Biochemist: The target is an HPt domain-containing protein from Flavobacteriaceae: MDVVPNLDYICQLSQGDKSFIHEILQVIKKELPLEIWTYNLHLAEEDFVMAAEDVHKLKHKISILGMEKGYHLAVDHEENLIKGNVSLKLDFDEILELMLCFIEKT

The starting nanobody, numbered sequentially along its chain, is: EVQLVESGGGLVQPGGSLTLSCAASGFTFSSYSMAWYRQAPGKKRELVAGVTSSGITAYMDSVKGRFTISRDNAKNSVYLQMNSLRAEDTAVYYCAAFKLRLRYQFYWGQGTLVTVSS

This is the structural model for those sequences.
């Protein structure tokens, strides 16, 4: 999966306002680990309905970080989870890891 | 064999403090995220706090400012310092370990009971 997080969308929304960019990044840094860890809990408990809801939240952060291909995979993963299908779990985990690495460096 | 062993639970008065410890073995501790979850009577298990392998910490709003998570990779341990305890913090607390991009399951401890009561 050739997916790269970036600030293009956030910069576009902010029209270059550094204070606004910083604020959005701080929200992502706070929320993303919590959303991932909640998703992990729901998967471990095989609560696929709740896991799909977690993916729904995570895909918005995927979109905000400019990861268009990752967003489409997240939509498919959400739909699969509702059916109890975890076939996209490893691909989705790679997207999450890229996001975490990105926010750690930014 | 993977093992996560929690300790430090007990009975404490409101406003008091406890430190929970979780000792890990059977995996490469430094490469895993560690988290504390809790389950109060009659409720679903919920996230409390976590720390990534790189040391990023995050806290649920219900505990932020009162609890501190830390990890010691040399001792293969994660800690939860709990201050200003409230009755609603009464729960069994579970240590968990997980690593993204694995097909393997999430590892759990057995839990340690924290009771906050007069």
């Amino acid at each position: 999966m050739d997916v790269v997080p970036n600030l293009d969308y956030i910069c576009q929304l902010s029209q270059g306002d550094k204070s606004f960019i910083h604020e959005i990044l701080q929200v992502i840094k706070k929320e993303l680990p919590l959303e991932i860890w909640t998703y992990n809990l729901h998967l471990a408990e095989e609560d696929f309905v709740m896991a799909a809801e977690d993916v729904h939240k995570l895909k918005h952060k995927i979109s905000i970080l400019g990861m268009e291909k990752g967003y489409h995979l997240a939509v498919d993963h959400e739909e699969n989870l509702i059916k109890g299908n975890v076939s996209l779990k490893l691909d989705f985990d790679e997207i999450l890891e890229l996001m975490l690495c990105f926010i750690e460096k930014t | 064999e993977v093992q996560l062993v929690e300790s430090g639970g007990g009975l404490v008065q409101p406003g008091g403090s406890l430190t929970l410890s979780c000792a890990a073995s059977g995996f490469t501790f430094s490469s895993y995220s560690m988290a504390w979850y809790r389950q109060a009577p009659g409720k679903k298990r919920e996230l409390v706090a976590g720390v990534t392998s790189s040391g990023i910490t995050a806290y649920m709003d219900s505990v932020k400012g009162r609890f501190t998570i830390s990890r010691d990779n040399a001792k293969n341990s994660v800690y939860l310092q709990m201050n200003s305890l409230r009755a609603e913090d009464t729960a069994v607390y579970y240590c968990a370990a997980f690593k993204l991009r694995l097909r393997y399951q999430f590892y759990w401890g057995q839990g340690t009971l924290v009771t906050v009561s007069s």

Structural biologist: All the structures and binding outcomes here are computed predictions, not measurements.

Biochemist: Which label fits Y59M in the binder: beneficial, detrimental or neutral?

Structural biologist: Neutral, by prediction. Tyr59 in CDR2 only grazes target Leu34, and methionine does the same, so the ring appears to add little. The starting design remains the parent sequence.

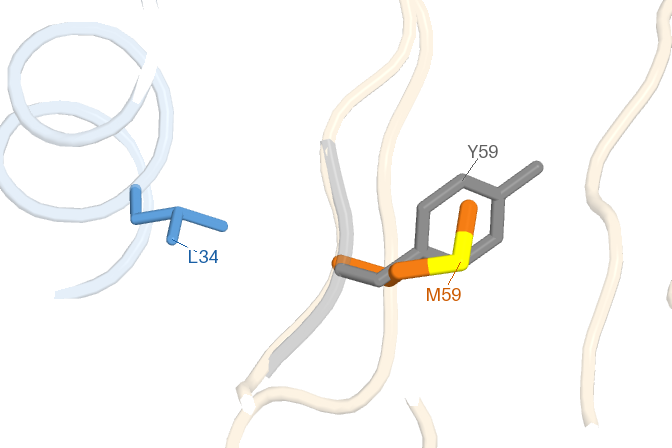
Y59M near target Leu34, with the old side chain gray, the new one orange and target residues blue. Here and below, any dashes link polar atoms that lie close in one sampled model; the text counts only contacts that most of the models share.

Biochemist: Does R101T with R103L help or hurt?

Structural biologist: It hurts predicted binding, so neither stays. In CDR3, Arg101 lies against the target's acidic Asp93, Glu94 and Glu97 and makes a backbone hydrogen bond to Asp93, while Arg103 rests on target Leu90. Neither replacement holds a steady contact. Binder Tyr104 picks up target Lys89, but binder Leu100 leaves Asp93, and binder Asp61 loses its salt bridge to target Lys30.

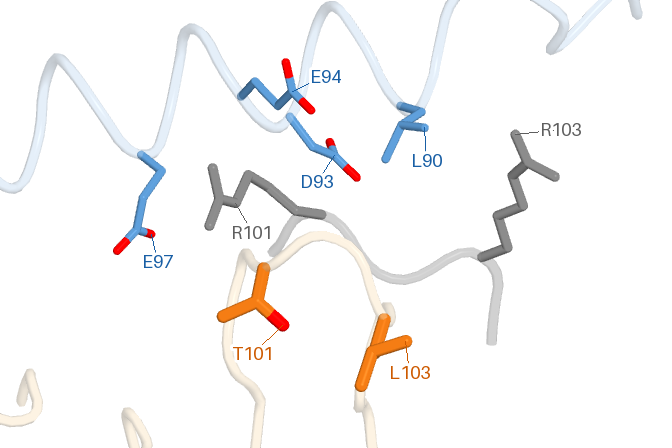
R101T and R103L, with target Leu90, Asp93, Glu94 and Glu97.

Biochemist: Is binding up, down or flat after G50L with Y59L?

Structural biologist: Far down in the prediction, and the pair is dropped. These CDR2 residues only brush the target, Gly50 at Trp37 and Tyr59 at Leu34, yet the variant has no reliable bound arrangement. This step can't separate the two substitutions.

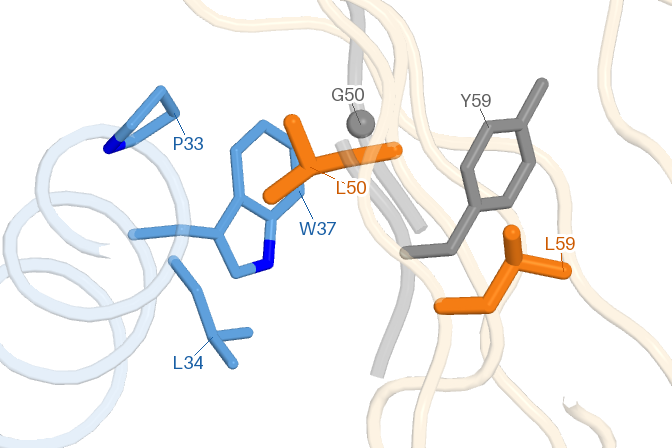
G50L and Y59L, with target Pro33, Leu34 and Trp37.

Biochemist: What is G50I with L100S likely to do?

Structural biologist: Likely diminish binding greatly, so the parent sequence stands. Again the binder can't be placed with confidence. Isoleucine adds bulk beside target Trp37, while serine removes a CDR3 leucine that lies against target Asp93, Leu96 and Glu97. Either could be responsible.

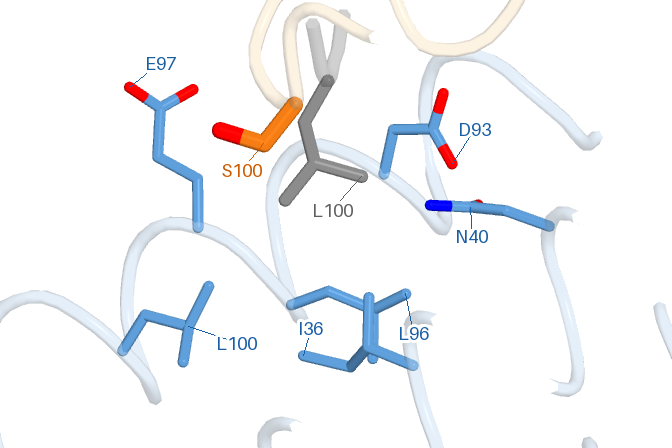
L100S, with the variant laid onto the parent's pose, near target Ile36, Asp93, Leu96, Glu97 and Leu100.

Biochemist: Does G50A alone cost us anything?

Structural biologist: Yes, predicted binding falls steeply, with no convincing complex, so glycine stays. There may be no room for even a methyl group near target Trp37, or the backbone may need glycine's flexibility. That could also account for the leucine and isoleucine variants.

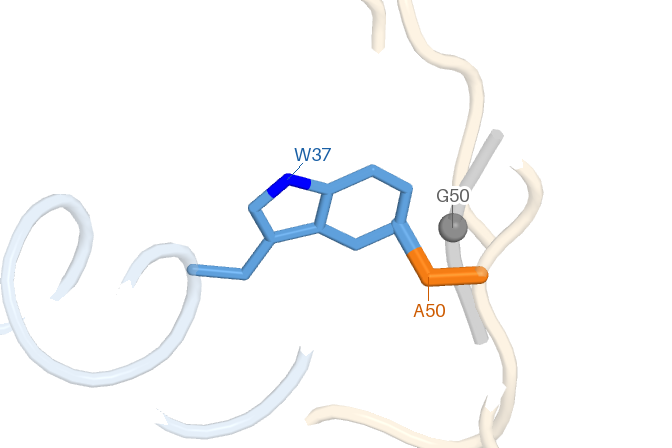
G50A beside target Trp37.

Biochemist: Should I worry that F98R might wreck binding?

Structural biologist: Yes, it is predicted to be much worse and is discarded. Phe98 in CDR3 sits against target Trp37 and Asn40, whereas arginine gives no dependable pose. A flexible, charged side chain is probably a poor substitute for that aromatic face.

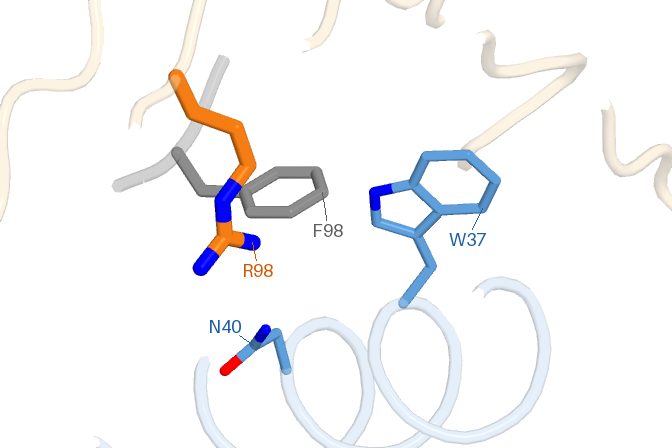
F98R, with target Trp37 and Asn40.

Biochemist: How would you label S33Y with S54W?

Structural biologist: Detrimental in the model, and not kept. Ser33 in CDR1 skims target Trp37, and Ser54 in CDR2 hydrogen-bonds to target Glu104. Both new rings reach target Leu100, and Trp54 lies against Glu104 while still hydrogen-bonding to it. However, binder Met60 comes off target Leu34. Perhaps the added bulk disturbs the fit nearby.

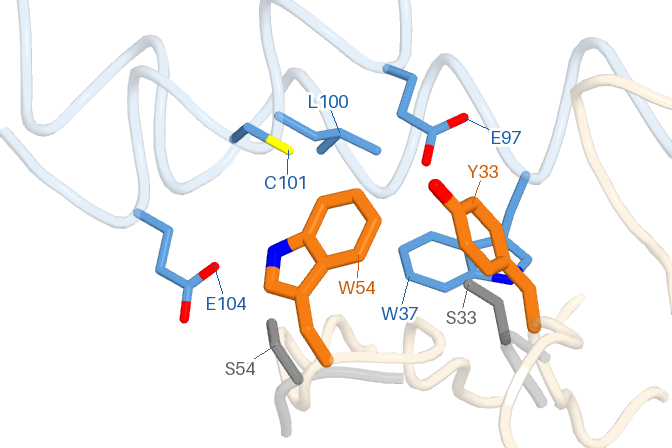
S33Y and S54W, with target Trp37, Glu97, Leu100, Cys101 and Glu104.

Biochemist: Does I56V help or hurt?

Structural biologist: Neither, as predicted, so Ile56 remains. Both side chains touch target Glu104 from CDR2, which suggests that isoleucine's extra carbon is dispensable.

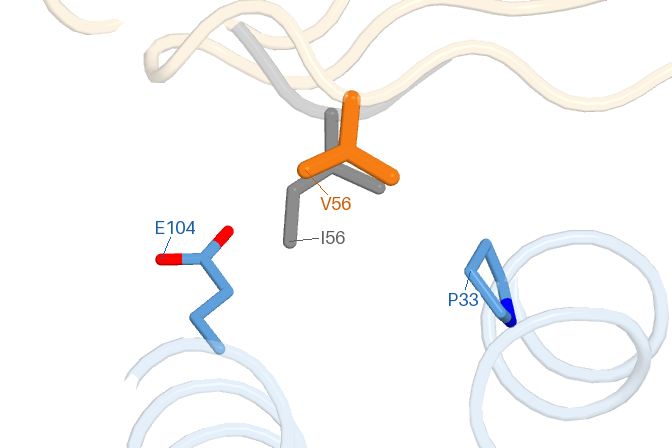
I56V, with target Pro33 and Glu104.

Biochemist: Up, down or flat after V51M with L102H?

Structural biologist: Predicted binding is flat, and the parent sequence is unchanged. Position 51 in CDR2 hardly reaches target Trp37 with either side chain. Leu102 in CDR3 brushes target Lys89, Leu90 and Asp93, and histidine brushes only Leu90. Both side chains seem peripheral.

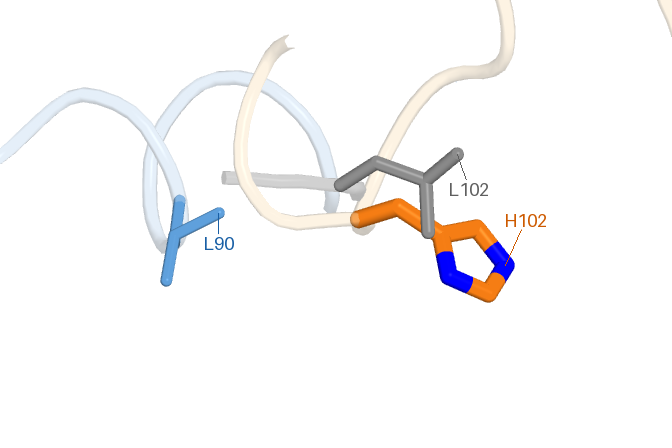
L102H near target Leu90.

Biochemist: What's the likely effect of A58D?

Structural biologist: It is expected to diminish binding sharply, so alanine stays. Ala58 in CDR2 nestles against target Leu34 and Trp37. Aspartate keeps only Trp37, and the binder also loses Met60's contact with Leu34 and Asp61's salt bridge to target Lys30. Burying a charge on this hydrophobic patch is probably costly.

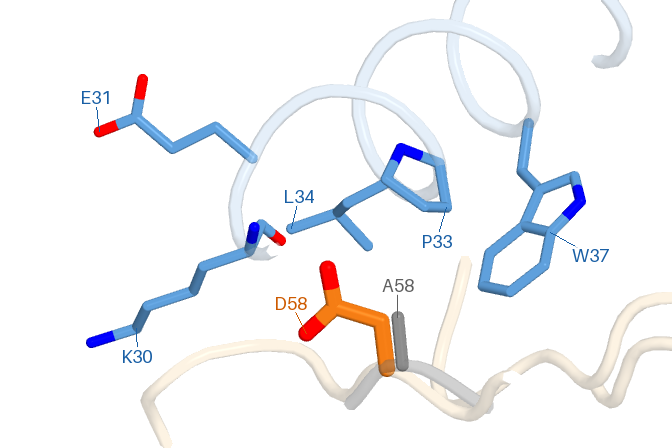
A58D, with target Lys30, Glu31, Pro33, Leu34 and Trp37.

Biochemist: Does T57P cost any binding?

Structural biologist: No, it gains predicted binding and joins the parent sequence. Neither threonine nor proline at this CDR2 position holds on to the target, so contacts don't explain the gain. Proline restricts the backbone and might steady its neighbors at the interface.

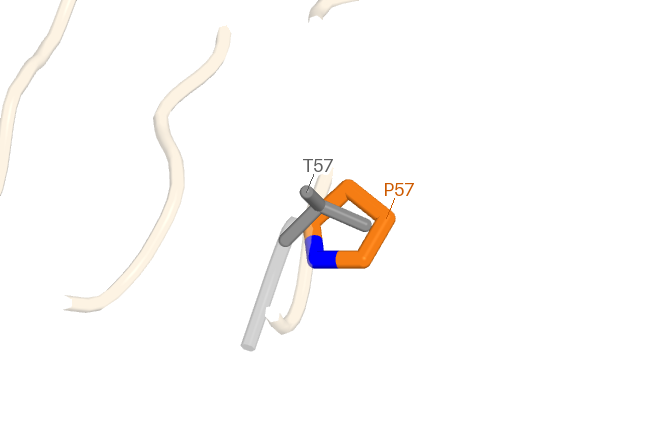
T57P, with no target residue close enough to draw.

Biochemist: With Pro57 in place, should R103E worry me?

Structural biologist: No, it seems to leave modeled binding alone, and it isn't carried forward. In this parent sequence Arg103 has no stable target contact, and glutamate has none either. Binder Arg101 gains a salt bridge to target Glu97, without evident benefit.

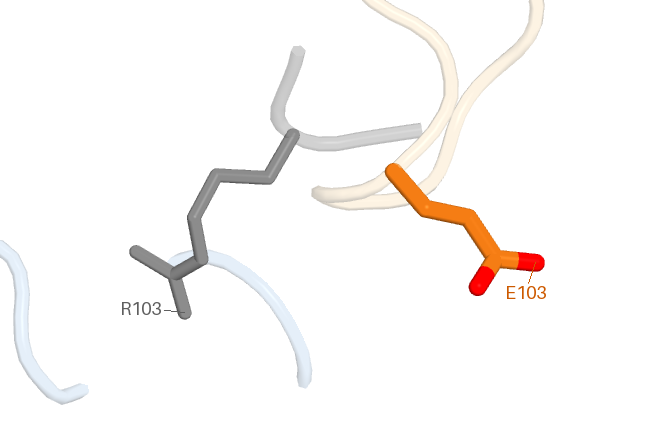
R103E, with the old binder laid onto the new pose and no target residue near enough to draw.

Biochemist: Is L100F with R101G beneficial, detrimental or neutral?

Structural biologist: Beneficial, by prediction, and both are kept. Phe100 retains the leucine's contacts with target Asp93, Leu96 and Glu97 and adds the target's Ile36 and Leu100. Gly101 gives up arginine's packing and its current salt bridge to target Glu94, but keeps the backbone hydrogen bond to Asp93. Elsewhere, binder Ala58 gains target Pro33, and binder Phe98 leaves target Trp37. The larger ring plausibly fills a hydrophobic patch better, though neither substitution is tested alone.

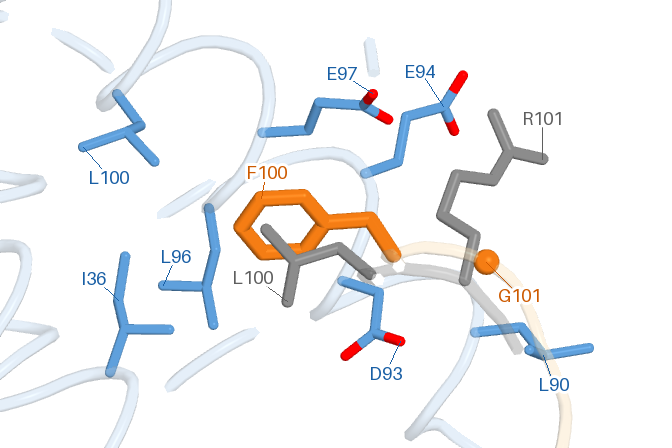
L100F and R101G, with target Ile36, Asp93, Glu94, Leu96, Glu97 and Leu100.

Biochemist: Does A58F help or hurt?

Structural biologist: It hurts badly in the prediction and is dropped. Phenylalanine meets the same target residues as alanine: Pro33, Leu34 and Trp37. That tryptophan regains binder Phe98 but loses binder Thr52. Taken with aspartate, this suggests position 58 needs to be small as well as nonpolar.

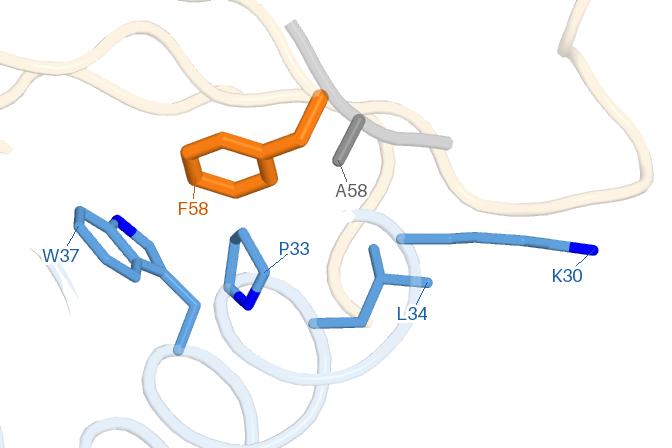
A58F, with target Lys30, Pro33, Leu34 and Trp37.

Biochemist: Does binding go up, down or stay flat with F106G?

Structural biologist: Up, as modeled, and Gly106 enters the parent sequence. Phe106 in CDR3 rests on target Asn40 and Ala44, while glycine makes no lasting contact. The interface shifts, though: binder Ser33 now hydrogen-bonds to target Trp37, binder Tyr37 settles against that tryptophan, and binder Trp108 reaches Ala44. In exchange, binder Arg45 loses a salt bridge to target Glu45, and binder Ala58 leaves target Pro33 and Trp37. Removing the ring may let the surrounding surface seat better.

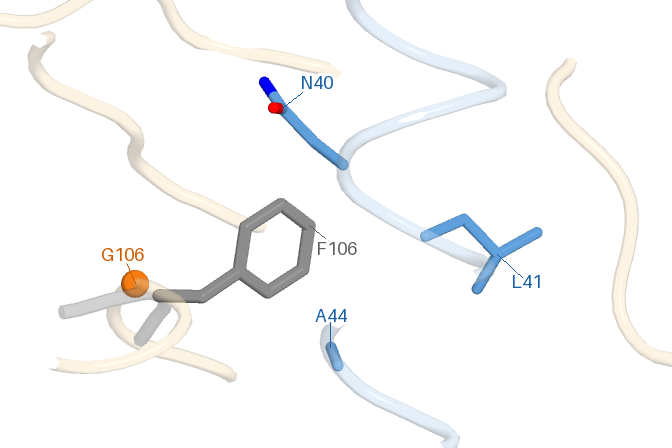
F106G, with target Asn40, Leu41 and Ala44.

Biochemist: What is S33D with R103E likely to do?

Structural biologist: Likely nothing to predicted binding, so neither is adopted. Asp33 touches and hydrogen-bonds to target Trp37, just as serine does. Glu103 leans on target Leu90, where arginine only grazes Lys89 and Leu90, and binder Ala58 recovers target Pro33 and Trp37. These added contacts bring no clear advantage.

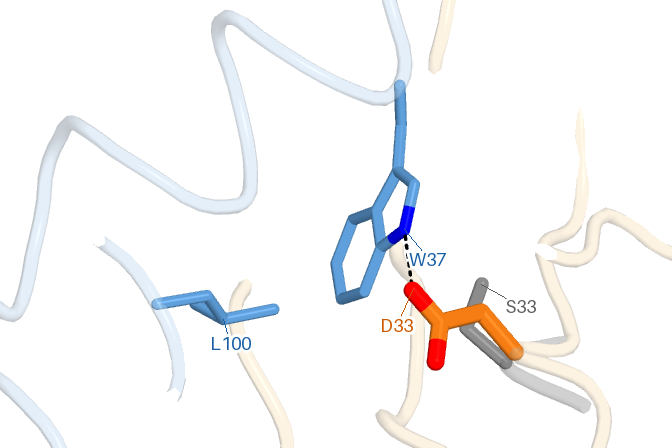
S33D, with target Trp37 and Leu100.

Biochemist: Which design comes out best overall?

Structural biologist: The one carrying T57P, L100F, R101G and F106G. It is predicted to bind far better than the start, with a confidently modeled interface: EVQLVESGGGLVQPGGSLTLSCAASGFTFSSYSMAWYRQAPGKKRELVAGVTSSGIPAYMDSVKGRFTISRDNAKNSVYLQMNSLRAEDTAVYYCAAFKFGLRYQGYWGQGTLVTVSS

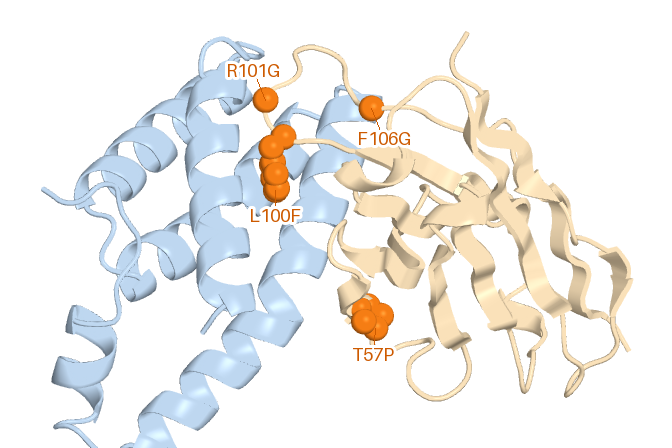
The final complex, with the target pale blue, the binder pale orange and side chains that differ from the start as orange spheres.

Biochemist: So what does this target want from a binder?

Structural biologist: The predictions favor close coverage of its helical patch of Leu34, Trp37 and Leu41. The binder's framework supplies much of that through the aromatic and nonpolar Tyr37, Leu47, Met60 and Trp108. Nearby, they favor small binder residues, Gly50 and Ala58, along with proline at 57. Short polar side chains provide hydrogen bonds: binder Ser33 to target Trp37, and binder Thr52 and Ser54 to target Glu104. Binder Asp61 and Lys44 form salt bridges with target Lys30 and Asp47, respectively.

In CDR3, they favor Phe98 against target Asn40, glycine at 106, and the pairing of Phe100 with Gly101, which puts a ring on target Ile36, Leu96 and Leu100 while keeping a backbone hydrogen bond to target Asp93. They argue against enlarging binder position 50, putting aspartate or a ring at 58, putting arginine at 98, placing large aromatics at both 33 and 54, or combining Thr101 with Leu103. Overall fit seems to matter more here than simply adding contacts.